# Substitutions in a minibinder against a Pseudonocardia DUF4145 protein

The target was a DUF4145 domain-containing protein from *Pseudonocardia*, possibly a single domain of it.

Target sequence: MTYSKRIETMRVIAGGHPSLSQSNKIQAIYGEFNSIKSCFRRKGAAGWLLSVLYTTRALDTCLSEIISSKHWTPKGAALGGYLKELEARAVLTAVERQLYQATVVKKRNRYMHEAGATPSNVEADRILTDMHACFVIVTSRV

Starting 93-residue minibinder: GLTADEQYPAQTRQNQLDFLFFLRVAAIALAAIARDIAEIRRMPEGDAERAGKIANVRQNIANIERAPAGQKRDMIDFVRQYPRDKRREARRQ

Here is the predicted structure of the unmutated complex.
């Protein structure tokens, strides 16, 4: 699946999912999806670092809105805490939570803290792929 | 044994699986749209939230229509490519 198709399927899911479509942040969520797509479209010059930051911020916002819509208390204020809350609610298995913690959260944290670290186009696409899988799985279960 | 379609490049099979995945996602979204339309029809015309629900339905329809265009292009390219691949395969045999 191409990056463009991943973005467009997430847009359709977000618009059809009550926790996201009825959120006052739905337009911001669409904006994040547009930003990710723009970063991938502008190959080489766009900065793969920006694509990772937008990808992970989009997931953070979506999971935050889902958790808020369910009136759940997140286990922390960041993406890792949202994944733990979704595990506690049996939305994610322990294996799934550990997977997305490693493939999305840890990689975002690396690029936020390690000066000079820049993802390749292959790594940026892999992070988007894992983010998309997490988004699809969570939205299919809540 | 394996048929020629089973040995067709993994990219073509992946495009078909991606399209079927999108159809499933769109069907779920269309069901949600139908529910929203039913709710709108029950709302008084003066309801302040009615216009917002209509705008949300319009956005959801646009999201679905936007996505199939890219998927349709991939399927058209597959159909155009397939006869050439079958002719090329036949010449080698």
């Amino acid at each position: 699946m191409t990056y463009s198709k991943r973005i467009e399927t997430m847009r359709v899911i977000a618009g059809g999912h009550p926790s996201l479509s009825q959120s006052n942040k739905i337009q911001a969520i669409y904006g994040e999806f547009n930003s990710i797509k723009s970063c991938f479209r502008r190959k080489g010059a766009a900065g793969w670092l920006l694509s990772v930051l937008y990808t992970t911020r989009a997931l953070d916002t979506c999971l935050s809105e889902i958790i808020s819509s369910k009136h759940w208390t997140p286990k922390g204020a960041a993406l890792g805490g949202y994944l733990k809350e979704l595990e506690a609610r049996a939305v994610l298995t322990a294996v799934e939570r550990q997977l997305y913690q490693a493939t999305v959260v840890k990689k975002r944290n690396r690029y936020m803290h390690e000066a000079g670290a820049t993802p390749s186009n292959v790594e940026a696409d892999r992070i988007l792929t894992d983010m998309h899988a997490c988004f699809v799985i969570v939205t299919s279960r809540v | 044994g394996l048929t020629a379609d089973e040995q067709y490049p993994a990219q073509t099979r992946q495009n078909q699986l991606d399209f079927l995945f999108f159809l499933r996602v769109a069907a779920i979204a269309l069901a949600a749209i139908a529910r929203d339309i039913a709710e709108i029809r029950r709302m008084p015309e003066g309801d302040a939230e009615r216009a917002g629900k209509i705008a949300n339905v319009r956005q959801n329809i646009a999201n679905i229509e936007r996505a199939p265009a890219g998927q349709k292009r991939d399927m058209i390219d597959f159909v155009r490519q397939y006869p050439r691949d079958k002719r090329r395969e036949a010449r080698r045999q």

The site was mostly helical. Target Met1, Thr9, Val12, Ile13, His132 and Val136 offered packing surface, Gly15 and Gly16 left the backbone accessible, and Lys5, Glu8, Arg11 and Tyr30 supplied charged or polar groups. The binder met this site with its first and second helices.

Every structure and effect on binding described here came from computation, not experiment. Each mutant was compared with the parent sequence, meaning the best design up to that point.

## Ala29→Met

Binder Ala29, in the first helix, only grazed target Val12. When Ala29→Met was introduced, binding was predicted to weaken. The mutant had no reliable bound arrangement, possibly because methionine needed more room than was available, and alanine stayed.

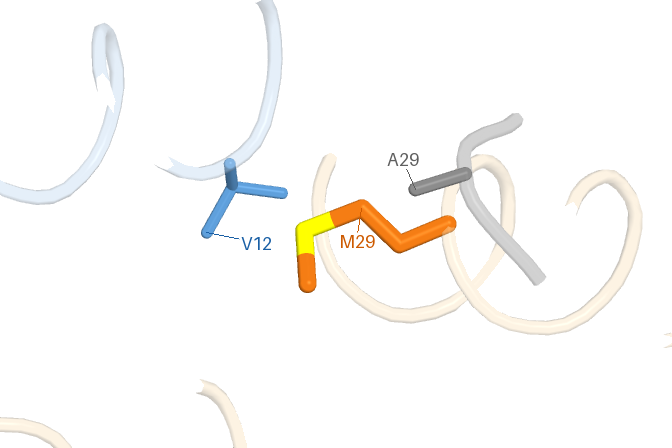
Ala29→Met is overlaid on the parent pose near target Val12, with the old side chain gray, the new one orange and the target blue. Throughout, dashed lines are the polar contacts of just the one model drawn; the text goes by what most predictions agree on, which may be fewer bonds.

## Val25→Arg

Binder Val25, in the first helix, rested against target Val12 and Ile13. Carrying Val25→Arg, the binder was expected to bind worse than the parent sequence. It could not be placed with confidence, and valine was retained. A long, charged side chain probably suited this nonpolar patch poorly.

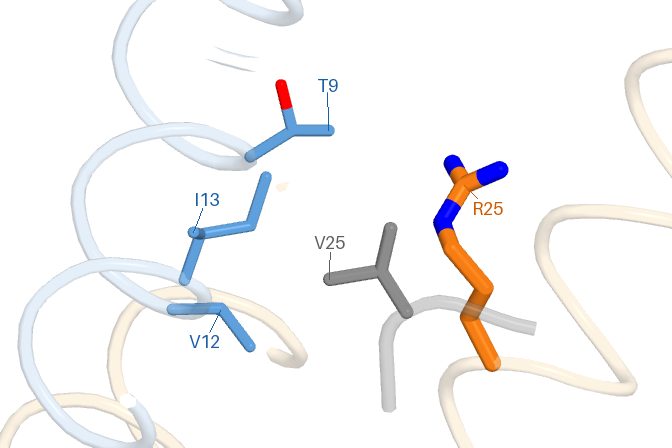
Val25→Arg is overlaid on the parent pose beside target Thr9, Val12 and Ile13.

## Asn60→Arg

Binder Asn60, in the second helix, lay against target Gly15 and hydrogen-bonded to its backbone. With Asn60→Arg, the modelled association seemed to improve, and the substitution was kept.

Arginine preserved those contacts and also reached target Ser21. Elsewhere, binder Asp18 gained a salt bridge to target Lys5, while binder Asn56 and Gln59 gained hydrogen bonds to the target's Ser21 backbone and Gln27, respectively. Binder Asn63 and Arg66 gave up some contact around target Arg11 and Val12. The benefit may have come from both longer reach and this wider adjustment.

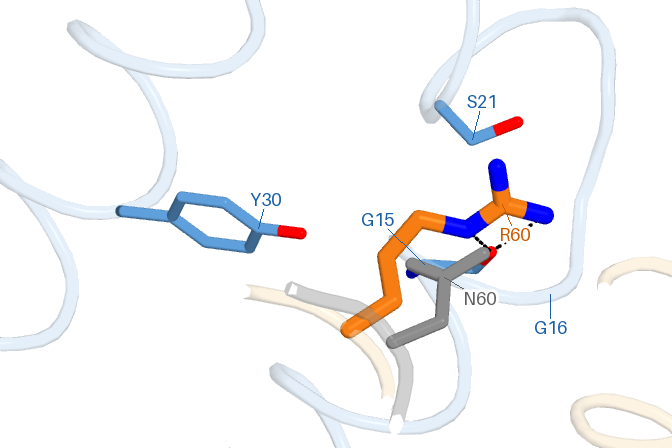
Asn60→Arg is shown with target Gly15, Gly16, Ser21 and Tyr30.

## Asp74→Met

Binder Asp74, in the second helix, formed a salt bridge with target Lys5. When Asp74→Met was introduced, predicted binding weakened greatly. No dependable complex emerged, plausibly because neutral methionine could not replace the charge pairing. Aspartate stayed.

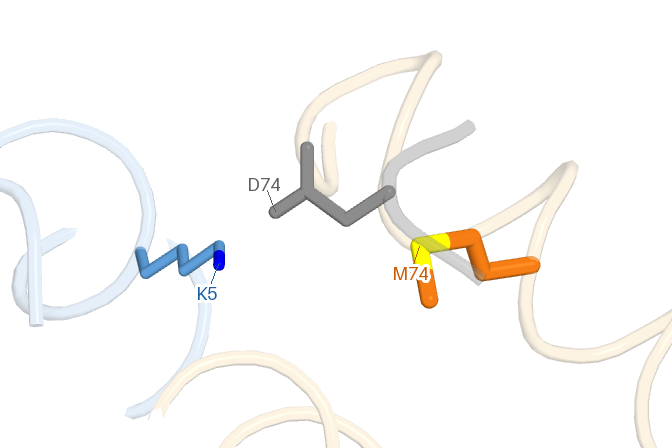
Asp74→Met is overlaid on the parent pose next to target Lys5.

## Arg42→Lys

Binder Arg42, in the first helix, had no lasting contact with the target. Carrying Arg42→Lys, the binder was predicted to bind better than the parent sequence, and replaced it. Lysine made no steady contact either, so the contacts did not explain the gain.

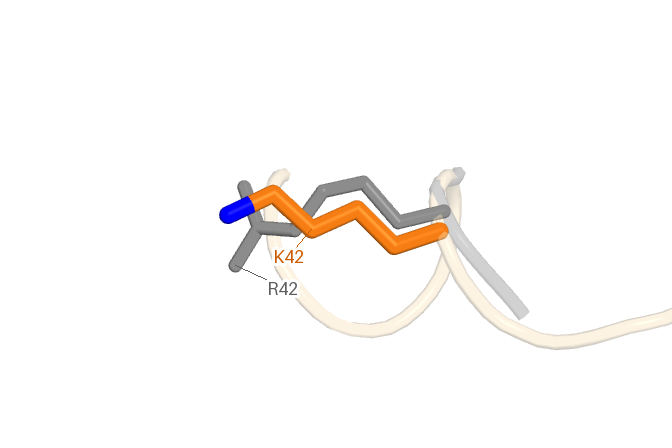
Arg42→Lys is shown with no target residue close enough to draw.

## Pro9→Ala, Val25→Ile and Ala32→Ser

In the binder's first helix, Pro9 had no steady target contact, Val25 now leaned on target Ile13, and Ala32 sat against target Gly16. With Pro9→Ala, Val25→Ile and Ala32→Ser, the computed association seemed to improve, and all three were carried forward.

Ile25 spanned target Thr9, Val12 and Ile13, Ser32 still met Gly16, and Ala9 gained no partner. Isoleucine's extra carbon may have filled the patch better, and alanine generally suits a helix better than proline, but no substitution could be credited individually.

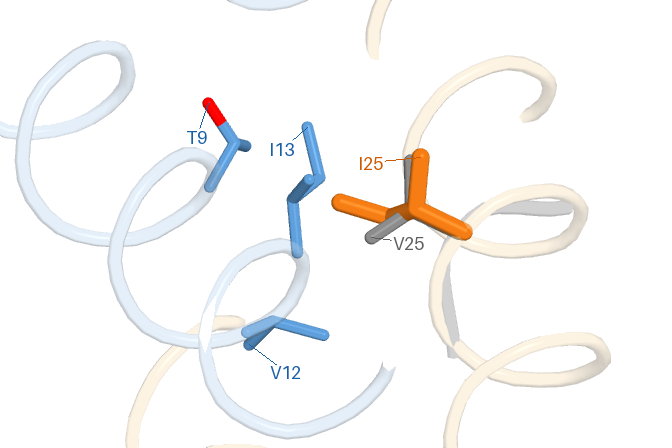
Val25→Ile is shown with target Thr9, Val12 and Ile13.

## Asp74→Tyr

Binder Asp74 now lay against target Lys5 as well as pairing with its charge. Introducing Asp74→Tyr was predicted to weaken binding sharply, so aspartate remained. The mutant had no trustworthy placement. Tyrosine, like methionine, was larger and uncharged, again suggesting that the salt bridge mattered.

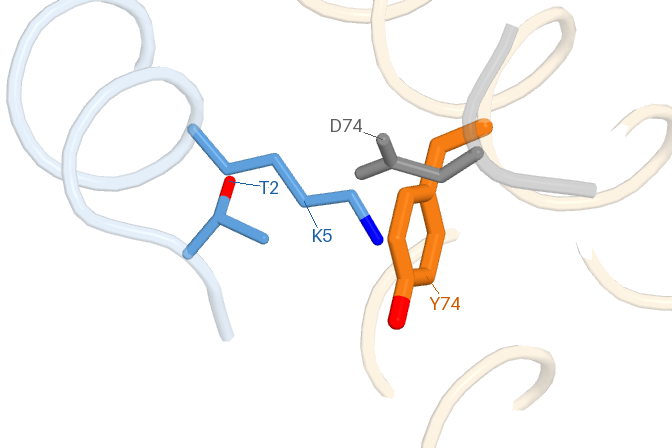
Asp74→Tyr is overlaid on the parent pose near target Thr2 and Lys5.

## Phe21→Leu

Binder Phe21, in the first helix, nestled among target Met1, Thr9, His132 and Val136. Carrying Phe21→Leu, the binder was expected to bind far worse than the parent sequence. Its position on the target became uncertain, and phenylalanine was kept. Leucine, though hydrophobic, probably could not cover the same surface as the broad ring.

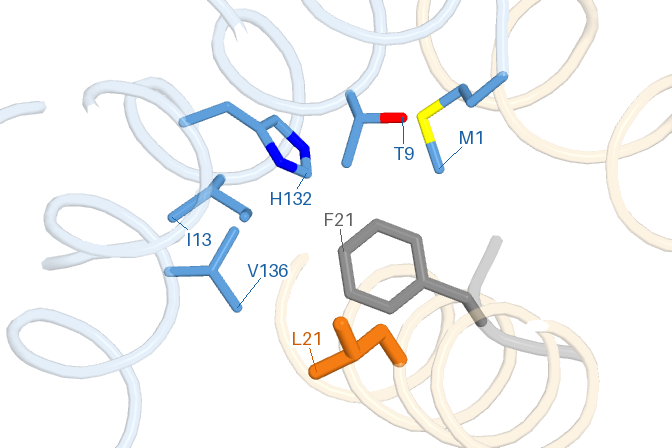
Phe21→Leu is shown with target Met1, Thr9, Ile13, His132 and Val136.

## Ile64→Leu

Binder Ile64, in the second helix, pressed against target Val12. With Ile64→Leu, the modelled association seemed to deteriorate, and isoleucine stayed. Leucine still met Val12, so the contacts gave no explanation, although its different branching may have fitted less well.

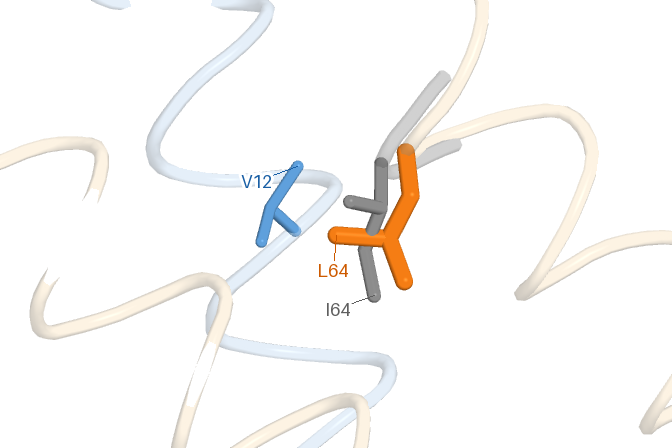
Ile64→Leu is shown beside target Val12.

## Ala26→Glu and Ala67→Ser

Binder Ala26, in the first helix, brushed target Val12, while binder Ala67, in the second, brushed target Glu8 and Val12. When Ala26→Glu and Ala67→Ser were introduced, predicted binding fell steeply. No convincing complex was found, and both alanines stayed. Polar groups may have been costly beside Val12, though either substitution could have been responsible.

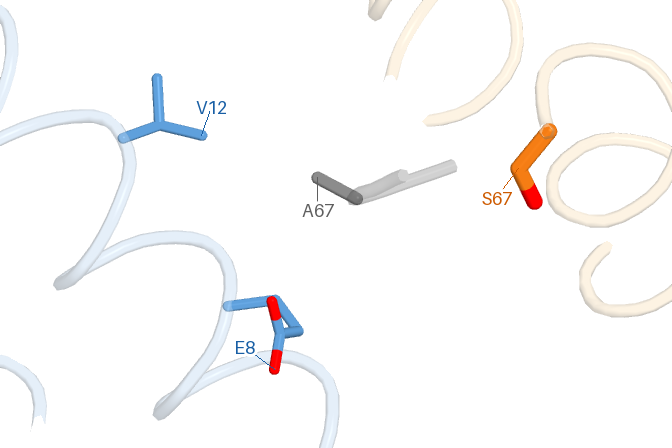
Ala67→Ser is overlaid on the parent pose with target Glu8 and Val12.

## Glu65→Lys

Binder Glu65, in the second helix, had no regular partner on the target. Carrying Glu65→Lys, the binder was predicted to bind much like the parent sequence. Lysine also lacked a partner, which probably explained why reversing the charge mattered little. The substitution was not adopted.

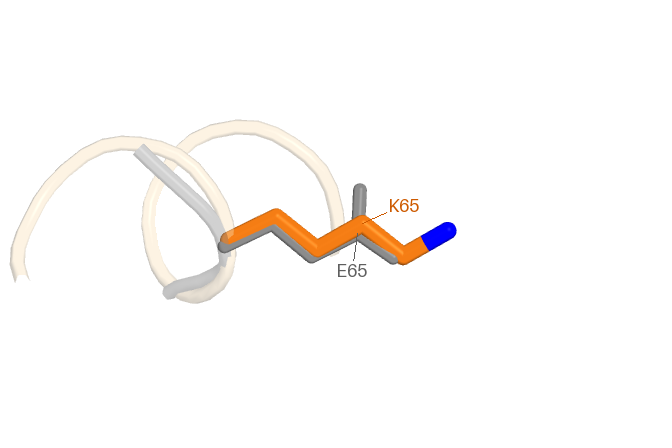
Glu65→Lys is shown with no target residue near enough to include.

## Phe78→Asn

Binder Phe78, in the second helix, made no persistent target contact. With Phe78→Asn, the computed association seemed to improve, and this mutant became the parent sequence.

Asn78 made none either. Binder Asp18 gained packing against target Lys5, binder Gln71 traded packing on that lysine for a hydrogen bond, and binder Phe21 lost its packing against target His132. The benefit was presumably indirect.

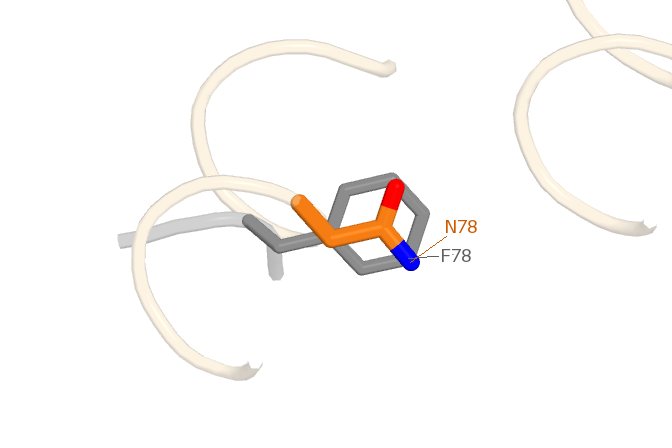
Phe78→Asn is shown with no target residue within drawing range.

## Ser32→Thr, Asn56→Tyr and Arg73→Gln

Binder Ser32 sat against target Gly16. In the binder's second helix, Asn56 hydrogen-bonded to the backbone of target Ser21, and Arg73 to target Ser4. Introducing Ser32→Thr, Asn56→Tyr and Arg73→Gln was predicted to weaken binding greatly, and none was kept. The bound arrangement was unresolved. Added bulk or lost hydrogen bonds could have contributed, but the effects were not separable.

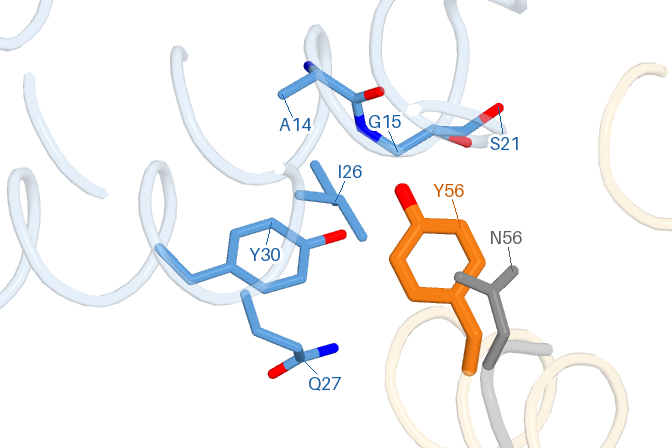
Asn56→Tyr is overlaid on the parent pose among target Ala14, Gly15, Ser21, Ile26, Gln27 and Tyr30.

## Gln7→Arg and Pro68→Tyr

Neither Gln7, in the binder's first helix, nor Pro68, in its second, steadily touched the target. Carrying Gln7→Arg and Pro68→Tyr, the binder was expected to bind better than the parent sequence, and both were adopted.

The new residues also lacked steady contacts. However, binder Asn15 gained a hydrogen bond to target Lys5 as binder Gln71 lost its own, binder Phe21 regained target His132, and binder Ala67 settled against target Glu8. Removing a helical proline may have let the binder adjust, but that substitution was not tested alone.

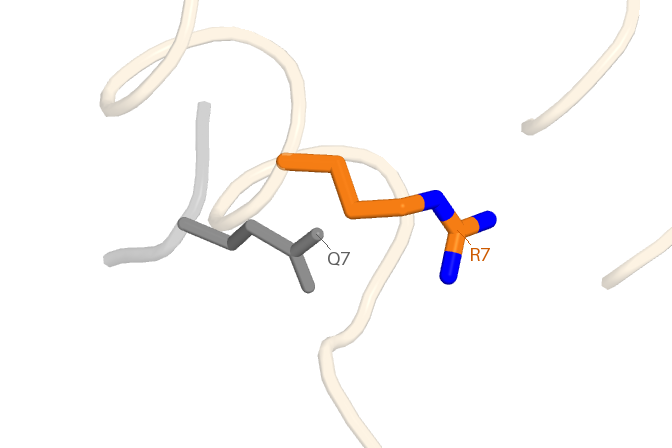
Gln7→Arg is shown with no target residue close enough to appear.

## Phe21→Leu

Binder Phe21 again lay among target Met1, Thr9, His132 and Val136. With Phe21→Leu in this background, the modelled association seemed to deteriorate, and phenylalanine stayed.

This time the mutant could be placed, and leucine only skimmed Met1, His132 and Val136. Packing was also lost between binder Ile25 and target Thr9, and between binder Arg60 and target Ser21. This supported the inference that leucine was too small here.

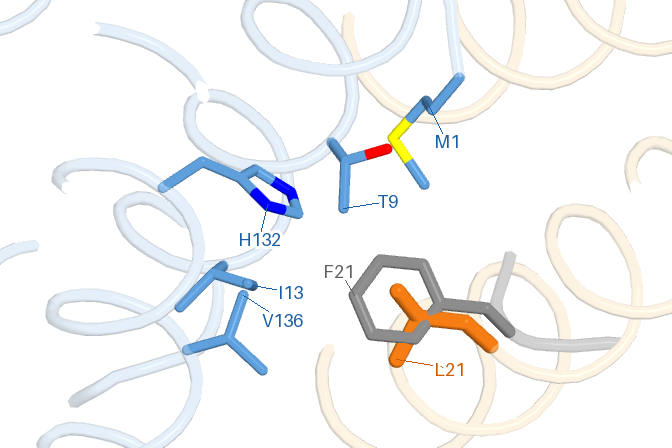
Phe21→Leu is shown amid target Met1, Thr9, Ile13, His132 and Val136.

## Asn15→His, Ile25→Leu and Ile64→Phe

Binder Asn15, in the first helix, hydrogen-bonded to target Lys5. Binder Ile25 covered target Thr9, Val12 and Ile13, and binder Ile64 also met Val12. When Asn15→His, Ile25→Leu and Ile64→Phe were introduced, predicted binding weakened severely, and the mutant was discarded.

His15 kept the hydrogen bond, but Leu25 lost Val12 and Phe64 scarcely touched it. Binder Ser32, Gln59 and Arg60 lost contacts with target Gly16, Gln27 and Ser21, respectively. Poorer packing around Val12 was a likely cause, though no single substitution could be blamed.

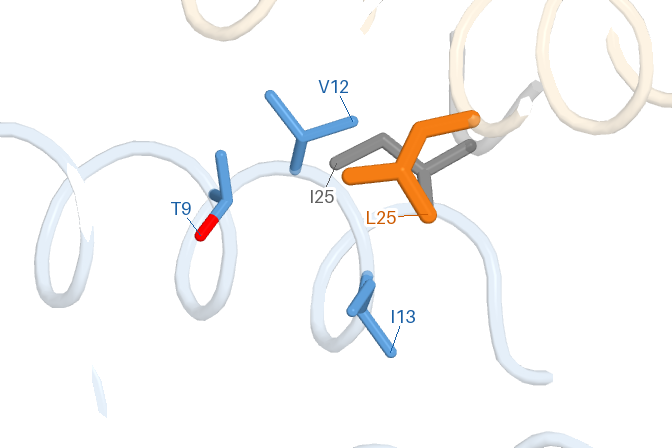
Ile25→Leu is shown with target Thr9, Val12 and Ile13.

## Asn15→Arg and Asp74→Pro

Binder Asn15 and Asp74 both engaged target Lys5, through a hydrogen bond and a salt bridge, respectively. Carrying Asn15→Arg and Asp74→Pro, the binder was predicted to bind worse than the parent sequence, so neither was kept.

Arg15 had no steady contact, Pro74 touched Lys5 without pairing with its charge, and binder Asp18 no longer packed against it. Removing an acid and adding a base probably made a poorer setting for the lysine, and proline may also have strained the helix.

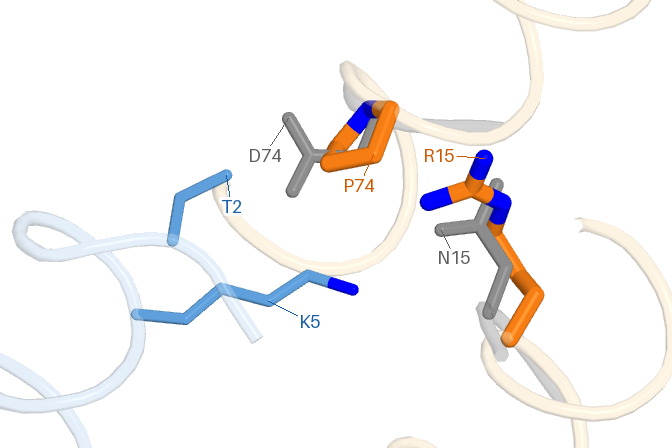
Asp74→Pro and Asn15→Arg are shown with target Thr2 and Lys5.

## The final design

The best design combined Gln7→Arg, Pro9→Ala, Val25→Ile, Ala32→Ser, Arg42→Lys, Asn60→Arg, Pro68→Tyr and Phe78→Asn. It was predicted to bind far better than the starting design, with a confidently modelled interface.

Final sequence: GLTADERYAAQTRQNQLDFLFFLRIAAIALASIARDIAEIRKMPEGDAERAGKIANVRQRIANIERAYAGQKRDMIDNVRQYPRDKRREARRQ

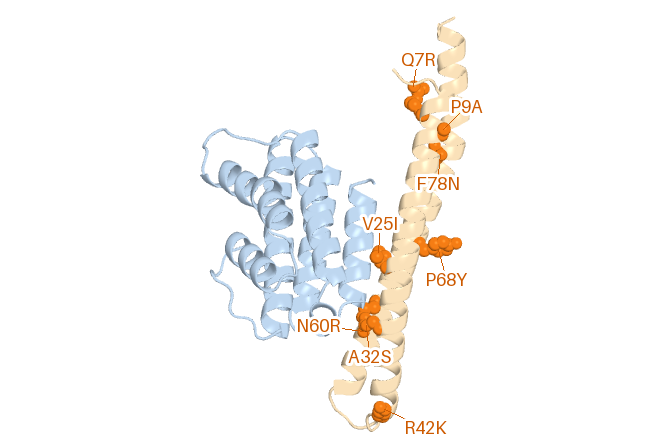
The final complex is shown with the target pale blue, the binder pale orange and the side chains that differ from the start as orange spheres.

## What this target wanted from a binder

The predictions favored a closely fitted hydrophobic center. Binder Phe21 supplied a broad ring against target Met1, Thr9, His132 and Val136, while the β-branched Ile25 and Ile64 shared target Val12. Leucine was a poorer choice at 21 and 64. Small residues were favored at binder positions 26, 29, 32 and 67, although only 29 was tested alone.

Around that center, the predictions favored polar partners. Target Lys5 was held by the acidic binder residues Asp18 and Asp74, together with Asn15, and every mutant lacking Asp74 fared worse. A long arginine at binder position 60 reached target Gly15 and Ser21, supported by hydrogen bonds from the amides of binder Asn56 and Gln59.

The changes to avoid were added charge or excess bulk near target Val12, loss of the ring at binder position 21, and removal of the acid at 74. Positions without steady target contacts were also worth varying, since several predicted gains arose there.